# Fitting an antibody to the strands and loops of ThiS

How can an antibody grip a small protein whose surface mixes greasy side chains, charges and exposed backbone? Covering a polar group costs it its water, so the binder must offer a partner in return while still fitting the nonpolar patches nearby. That was the problem posed by ThiS, a bacterial sulfur carrier protein. All structures and binding effects described here were computed, and none was measured.

The target: MISLTVNGRNLQFDEELSGSQLLEKLDRNAKTLVIEHNGKIIPVAEFLESMVRDGDELELVTLVGGG

The starting antibody Fv: VH: EVQLVESGGGLVQPGGSLRLSCAASGFTISDYAMSWVRQAPGKGLEWVASIFPQLDLTDYADSVKGRFTISADTSKNTAYLQMNSLRAEDTAVYYCARGHRLLLIYPLWGQGTLVTVSS VL: DIQMTQSPSSLSASVGDRVTITCRASQDILYELAWYQQKPGKAPKLLIYSASSLQSGVPSRFSGSGSGTDFTLTISSLQPEDFATYYCQQFYGGTATFGQGTKVEIK

A model of the two together, with the target as the first chain:
């Protein structure tokens, strides 16, 4: 059981998961995201292969409108 | 102590220009999204512009595109709003606000600076 | 652009009343909505972020709910210091838009 903060909302999952698994569960499109993981903006490719752990804080922003 | 202090407001004629400053203390502005939000007398809040320093990205409300420019000077820990071709409808109190790194949630605001555009 | 519509534009209530303010987005914004309180002559103050998360230092009588397009701010027992104007604001997609505001008057 892990607890994450995603865009200011606390979410719970049964176990640790990869960035790829998290985006799938959140129904988010990696190709359109800018990602901040625990205070650092990181490339999407790096995030997809990383692990998301209990207490992690994430900001996921979809580039829309002009982007 | 974490704070934002706006300055540079005043009276200006239509078609004129002003530059607003937002001096930050207690944190590094390049770590956060910074925005300008204005409020015309007796009216609601209107987002004007944002800068995401770590993305080198700026964005503007349609009502100010082409006339206003948001910028940040990391060495002075200060954000700016250059306002050109001012119109009467730009009359407002201008607030600067600190967001999160990527999210435009504003836990910290300055006290505002009044811009009056009038003949 | 995402438009935010608040209801009502103003209301009057007595101390102790339960007050509800609604905000509707013109498109799905998930839970990416914040609520602010603003008193005359002051900067806005963040109350609620991400639809239901209470900002540090904000009294627990304030709560937020909703997702998608319909959101609600509730004050469970109105206090004299809650006389203010309240704004919702979306932060979806790296943009911001405020609702037009709801003025709460205590009678």
């Amino acid at each position: 059981m892990i607890s994450l903060t995603v865009n200011g909302r606390n979410l719970q999952f049964d176990e640790e998961l990869s960035g790829s698994q998290l985006l799938e569960k959140l129904d988010r499109n990696a190709k359109t995201l800018v990602i901040e993981h625990n205070g650092k903006i990181i490339p999407v490719a790096e995030f997809l292969e990383s692990m998301v752990r209990d207490g992690d804080e994430l900001e996921l922003v979809t580039l829309v409108g002009g982007g | 102590e974490v704070q934002l202090v706006e300055s540079g407001g005043g009276l200006v004629q239509p078609g004129g220009s002003l530059r607003l400053s937002c001096a930050a203390s207690g944190f590094t502005i390049s770590d956060y999204a910074m925005s300008w939000v204005r409020q015309a007398p007796g009216k609601g809040l209107e987002w004007v512009a944002s800068i995401f320093p770590q993305l080198d990205l700026t964005d503007y409300a349609d009502s100010v595109k082409g006339r206003f420019t948001i910028s940040a000077d990391t060495s002075k820990n200060t954000a700016y709003l250059q306002m050109n071709s001012l119109r009467a409808e730009d009359t407002a109190v201008y607030y600067c606000a600190r967001g999160h790194r990527l999210l435009l949630i504003y836990p910290l605001w300055g006290q505002g600076t009044l811009v009056t555009v009038s003949s | 652009d995402i438009q935010m519509t608040q209801s009502p534009s103003s209301l009057s209530a007595s101390v102790g009343d339960r007050v509800t303010i609604t905000c509707r987005a013109s498109q799905d914004i998930l839970y990416e909505l914040a609520w602010y309180q603003q008193k005359p002559g002051k900067a806005p103050k963040l109350l609620i972020y991400s639809a239901s998360s209470l900002q540090s230092g904000v009294p627990s009588r304030f709560s937020g709910s909703g997702s998608g397009t319909d959101f609600t701010l509730t004050i469970s027992s109105l206090q004299p210091e809650d006389f203010a104007t309240y704004y919702c604001q979306q932060f979806y997609g790296g943009t911001a838009t405020f609702g037009q505001g709801t003025k709460v008057e205590i009678k």

Numbering runs sequentially along each chain. Antibody residues are marked heavy-chain or light-chain, and all others belong to ThiS. A script made each candidate by editing the incumbent, the best design up to that point.

## 1. Light-chain L30G and Y31W

In CDR-L1, light-chain L30 grazed R28, while light-chain Y31 lay against N7 and R9 and hydrogen-bonded to the V6 backbone. The candidate ranked higher and became the incumbent. Glycine made no lasting contact, but tryptophan bonded to the backbone of both V6 and N7 and rested on V6 and R9. Its broader ring may have suited this edge, though neither edit was tested alone.

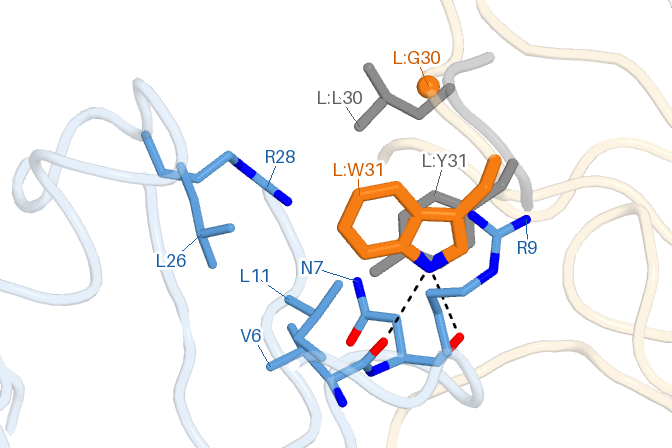
Light-chain Y31W and L30G near V6, N7, R9 and R28, with old side chains gray, new ones orange and target residues blue. The close-ups each come from a single predicted structure, whose polar contacts are dashed; some don't hold up in repeat predictions, and the text doesn't count them.

## 2. Heavy-chain R101Y and L102V

In CDR-H3, heavy-chain R101 formed a salt bridge with E36 and bonded to the G39 backbone. Heavy-chain L102 nestled among V34, I35, E36, I41, E59 and V61. The modelled interface deteriorated. Tyrosine kept contact but made neither polar link, and the shorter valine lost V34, I35 and E36. Either loss could have mattered.

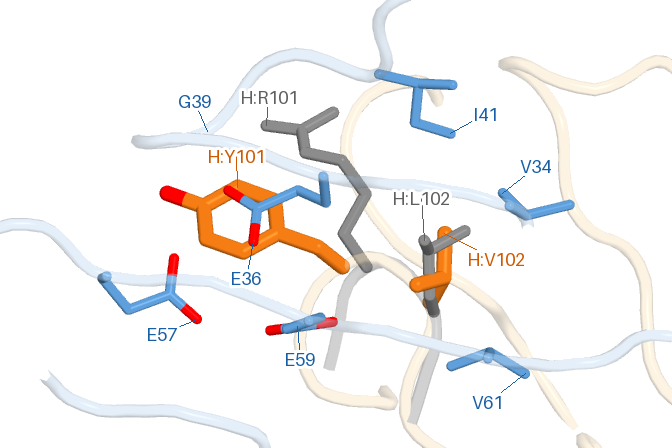
Heavy-chain R101Y and L102V beside V34, E36, I41 and E59.

## 3. Heavy-chain L103Q and light-chain W31F

Heavy-chain L103 leaned on N7 and E59, and light-chain W31 held the backbone of V6 and N7. This candidate ranked far lower, with no reliable placement on the target. Contacts therefore offered no explanation, although phenylalanine lacks tryptophan's hydrogen-bond donor.

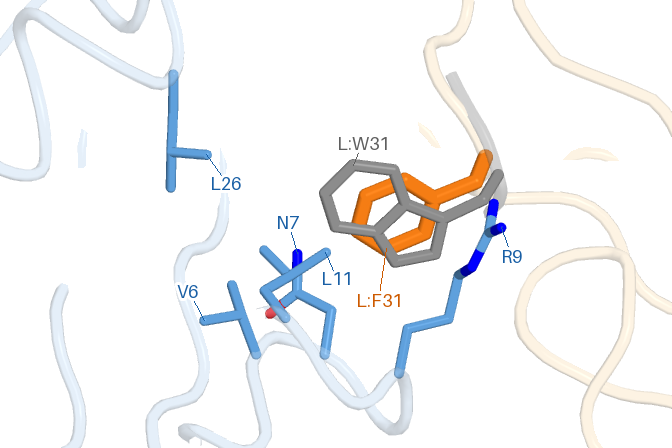
Light-chain W31F near V6, N7 and R9.

## 4. Heavy-chain R101L and light-chain W31G

These edits replaced the partners of E36 and of the V6 backbone. The result was expected to be a weaker binder. Leucine still touched E36 and I41 but could not pair charges, and glycine only brushed R9. Losing polar links at both sites probably hurt.

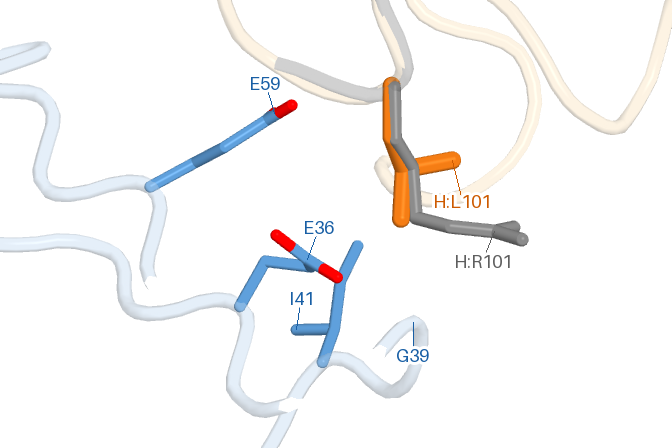
Heavy-chain R101L beside E36, G39 and I41.

## 5. Light-chain S50G and G93P

Light-chain S50, in CDR-L2, bonded to the N7 backbone and touched G8. Light-chain G93, in CDR-L3, skimmed V61 through L63. The pair was inferior by the score. Proline reached T62, but glycine had no hydroxyl to offer N7, a plausible cost.

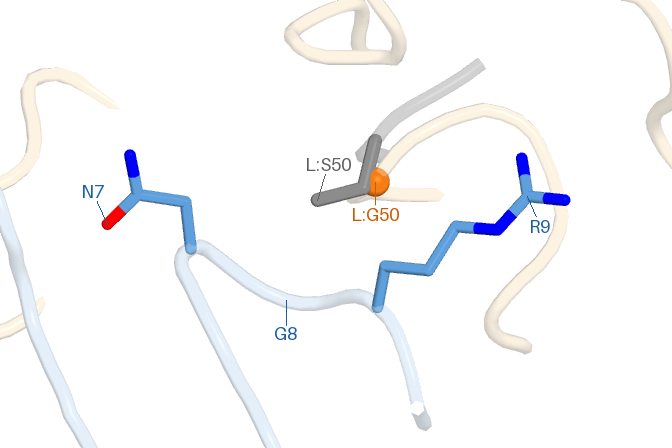
Light-chain S50G beside N7, G8 and R9.

## 6. Heavy-chain L102F and L103Y

Both leucines bonded to E59 through their backbones, with their side chains facing the I41 patch and N7, respectively. Making them aromatic was predicted to diminish binding sharply. No trustworthy complex emerged, so crowding by the rings remained only a guess.

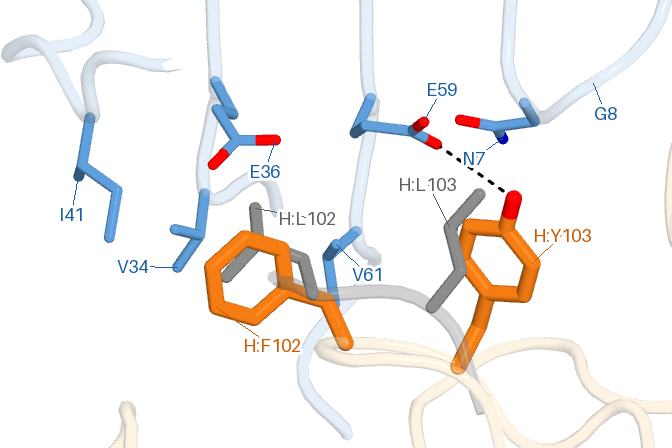
Heavy-chain L102F and L103Y near N7, V34, I41 and E59.

## 7. Heavy-chain R101W and light-chain W31Q

Here the arginine paired with E36 became a bulky ring, and the ring against V6 and R9 became a flexible amide. The candidate ranked much lower and could not be positioned with confidence. Lost charge and lost ring surface were both possible causes.

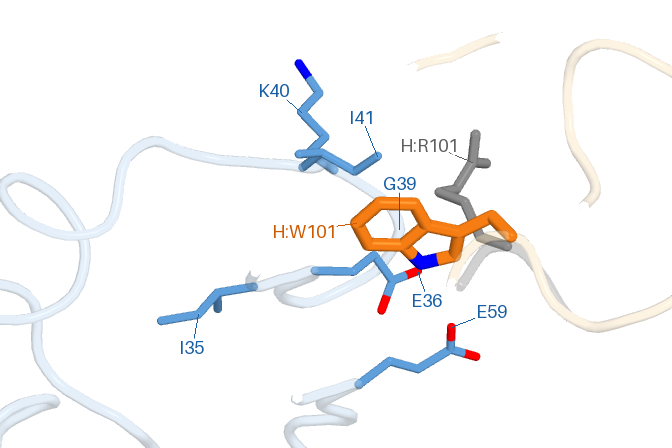
Heavy-chain R101W laid onto the earlier design's pose, near E36, G39 and I41.

## 8. Heavy-chain L102Q and light-chain Y49T

Heavy-chain L102 covered the nonpolar patch around V34, and light-chain Y49, a framework residue, touched G8. The modelled interface deteriorated. Glutamine gained a hydrogen bond to E36 but gave up V34, I35 and V61, while threonine lost G8. The new bond apparently did not repay the lost packing.

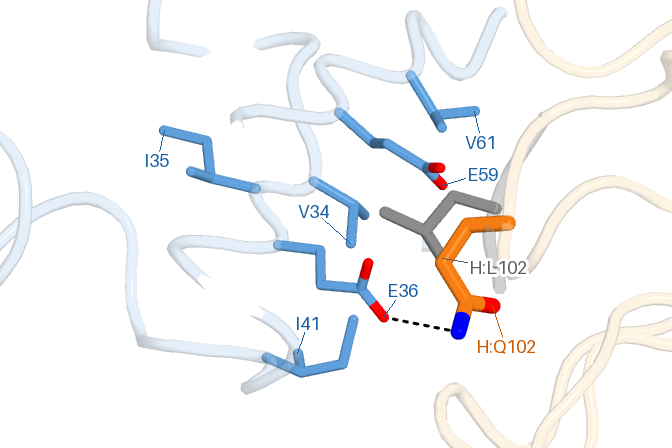
Heavy-chain L102Q among V34, E36, I41 and V61.

## 9. Heavy-chain H100R and light-chain Y92R

Heavy-chain H100 hydrogen-bonded to E59, whereas light-chain Y92 had no persistent partner. The candidate was superior by the score, and both edits were kept. Heavy-chain R100 only grazed G8 and E59. Light-chain R92 made a backbone bond to T62 and lay against R28, despite their like charges. The T62 bond may have helped, but the contacts did not clearly explain the gain.

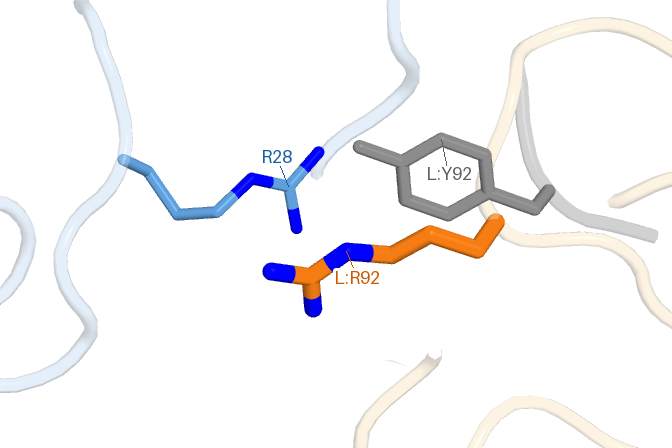
Light-chain Y92R beside R28.

## 10. Light-chain W31Y and G94L

Light-chain W31 now reached L11 and L26 as well, while light-chain G94 hovered near T62 and V64. This pair ranked lower. Leucine found V61 and L63, but the restored tyrosine retained only R9. That supported, without isolating, a role for tryptophan's larger ring and backbone bonds.

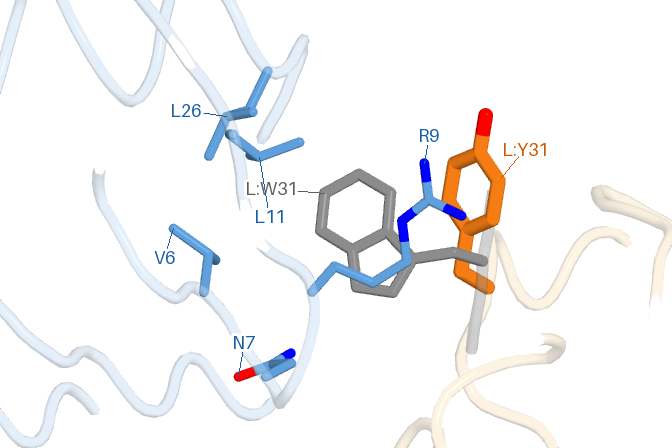
Light-chain W31Y near V6, R9, L11 and L26.

## 11. Heavy-chain D59S and light-chain E32Q

Heavy-chain D59, in CDR-H2, touched V64. Light-chain E32 bonded to N7 and formed a salt bridge with R28. The ranking was essentially unchanged, and the incumbent stayed. Serine lost V64, and glutamine kept only the N7 bond. The R28 bridge seemed dispensable, though added CDR-H3 packing may have compensated.

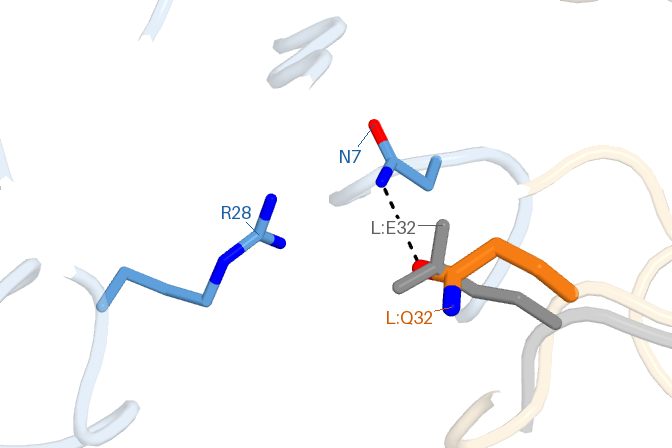
Light-chain E32Q near N7 and R28.

## 12. Light-chain W31N and T95L

Light-chain W31 spanned V6, R9, L11 and L26, while light-chain T95 scarcely reached V64. The candidate was expected to be a far weaker binder, and its binding geometry was uncertain. Asparagine was perhaps too small to cover that surface, but the leucine could not be cleared of blame.

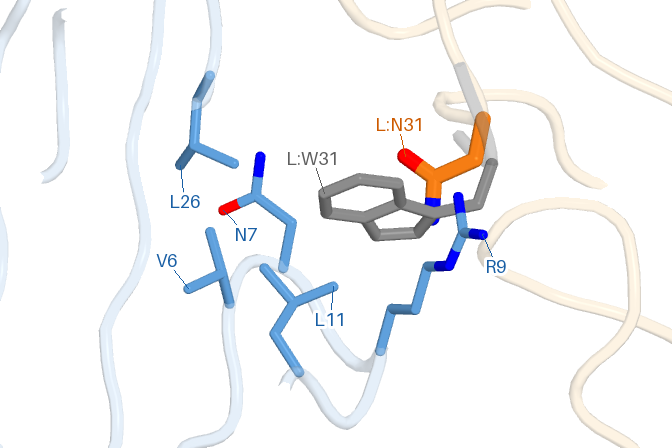
Light-chain W31N near V6, R9, L11 and L26.

## 13. Light-chain S50G and S53D

Light-chain S50 still bonded to the N7 backbone, and light-chain S53 brushed G8. The candidate ranked lower. Glycine again lost the bond, and aspartate made only glancing contacts with G8 through N10. A second setback involving this glycine pointed toward the serine's hydroxyl as useful.

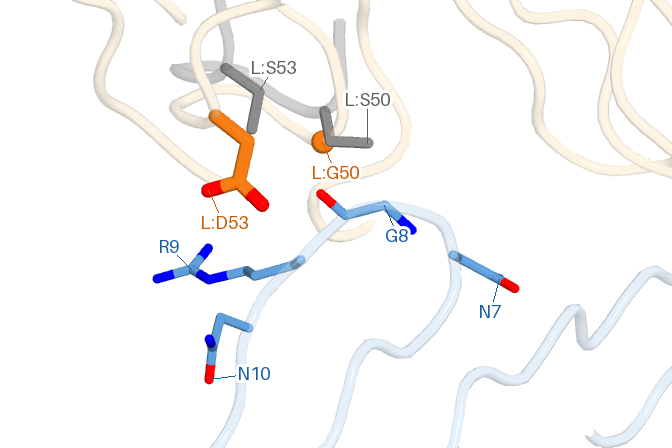
Light-chain S50G and S53D along N7, G8, R9 and N10.

## 14. Heavy-chain L103P and light-chain A51V

Heavy-chain L103 touched N7 and bonded to E59 through its backbone, while light-chain A51 had no regular contact. The edits were predicted to diminish binding. Valine merely grazed R9. Proline, which has no backbone NH, lost both the E59 bond and N7. Heavy-chain L102 and R101 also lost bonds to E59 and G39, suggesting a distorted loop.

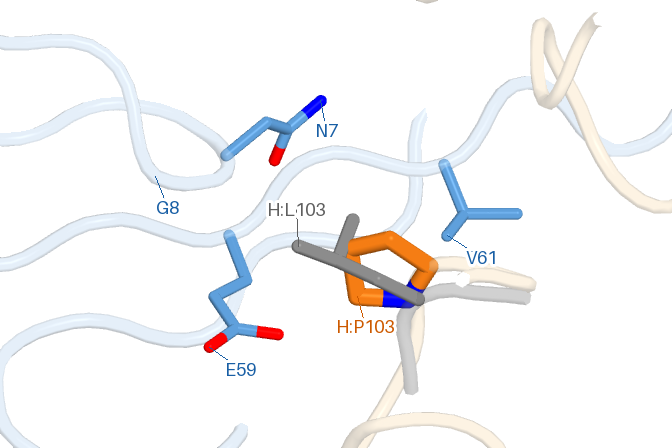
Heavy-chain L103P near N7 and E59.

## 15. Heavy-chain F52R and light-chain E32D

Heavy-chain F52, in CDR-H2, lacked a stable contact, and light-chain E32 engaged N7 and R28. The modelled interface improved, making this the incumbent. Arginine only brushed V61, while aspartate kept N7 and dropped the salt bridge. Heavy-chain L102 gained V34 and I35, so better seating of CDR-H3 may have contributed, though the edited residues' own contacts explained little.

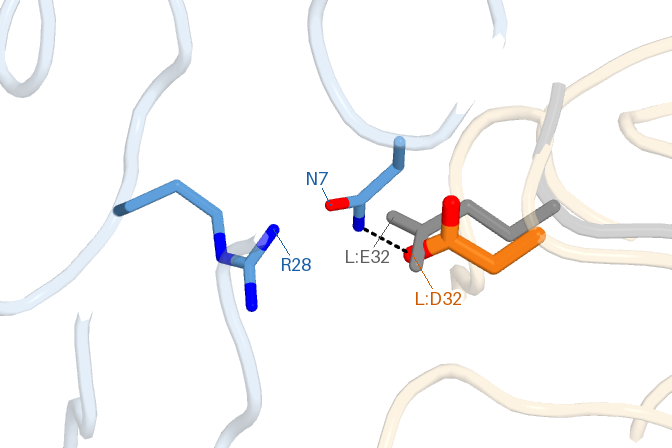
Light-chain E32D near N7 and R28.

## 16. Light-chain G93I and G94R

Light-chain G93 skimmed V61 and T62, and light-chain G94 now shared a backbone bond with T62. The pair was predicted to boost binding and was carried forward. Isoleucine settled against T62, while arginine preserved the bond and reached L63. Together they probably added packing where glycine offered almost none.

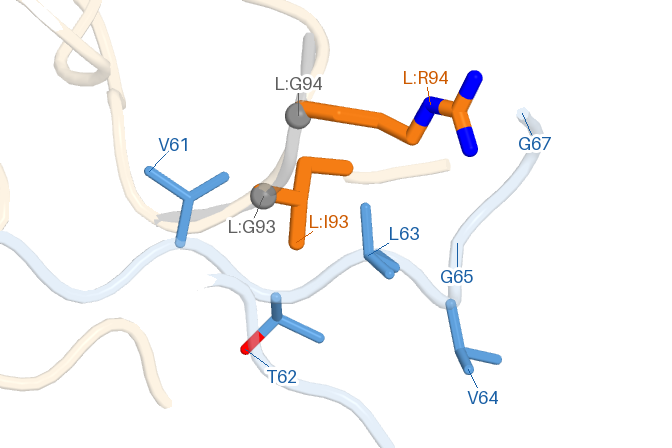
Light-chain G93I and G94R along V61, T62, L63 and V64.

## 17. Heavy-chain R101S and light-chain R92S

Heavy-chain R101 engaged E36, G39 and I41, and light-chain R92 lay against R28. The candidate was greatly inferior by the score. The heavy-chain serine kept only a hydrogen bond to E36, and the light-chain serine only the backbone bond to T62. Given the earlier replacements of heavy-chain R101, losing its charge and reach was the likelier cause.

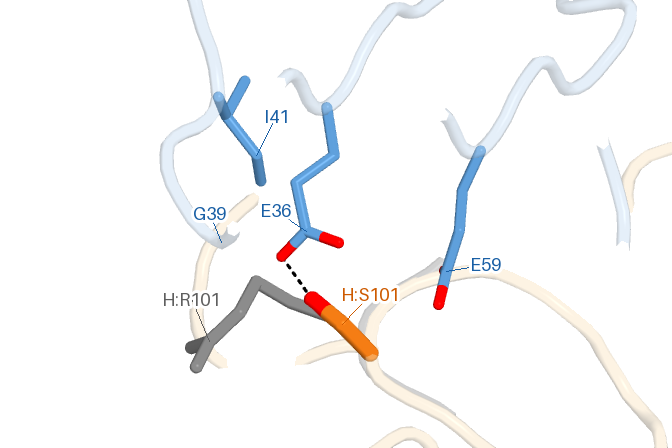
Heavy-chain R101S beside E36, G39 and I41.

## 18. Light-chain A51G and F91Y

Light-chain A51 and F91 lightly touched R9 and N7, respectively. The candidate ranked about level, leaving the incumbent in place. Glycine still grazed R9. Tyrosine bonded to the N7 backbone, but light-chain S50 shifted its bond from there to G8, so the gain may have been offset.

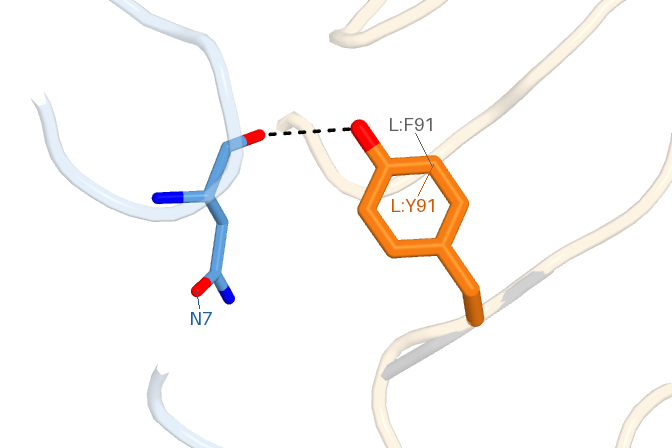
Light-chain F91Y beside N7.

## What ThiS asked of a binder

The best design was candidate 16, which ranked far higher than the start and had a confidently predicted interface. It carried heavy-chain F52R and H100R, with light-chain L30G, Y31W, E32D, Y92R, G93I and G94R.

Its sequence: VH: EVQLVESGGGLVQPGGSLRLSCAASGFTISDYAMSWVRQAPGKGLEWVASIRPQLDLTDYADSVKGRFTISADTSKNTAYLQMNSLRAEDTAVYYCARGRRLLLIYPLWGQGTLVTVSS VL: DIQMTQSPSSLSASVGDRVTITCRASQDIGWDLAWYQQKPGKAPKLLIYSASSLQSGVPSRFSGSGSGTDFTLTISSLQPEDFATYYCQQFRIRTATFGQGTKVEIK

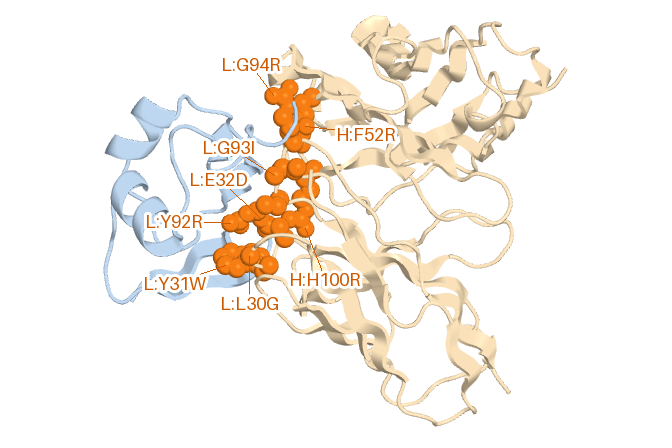
The final complex, with ThiS pale blue, the antibody pale orange and side chains that differ from the start as orange spheres.

Because edits came in pairs, individual preferences remained inferences. On the heavy chain, the predictions favored a long, positive side chain at 101, where arginine paired with E36 and reached the G39 backbone. They favored leucines at 102 and 103, covering the V34 and I41 patch and N7 while bonding to E59 through the backbone. Heavy-chain L55, never varied, shared that patch.

On the light chain, they favored tryptophan at 31 and serine at 50 to satisfy the backbone around V6 and N7, with a hydrogen-bonding partner for N7 at 32. Arginine, isoleucine and arginine at 92 through 94 combined backbone bonds to T62 with packing along T62 and L63.

The predictions argued against neutral replacements for heavy-chain R101, smaller residues at light-chain 31, glycine at light-chain 50, and the shorter, polar, aromatic or proline replacements tried for the CDR-H3 leucines. Above all, they favored designs that paired with exposed backbone while keeping the neighboring nonpolar surface covered.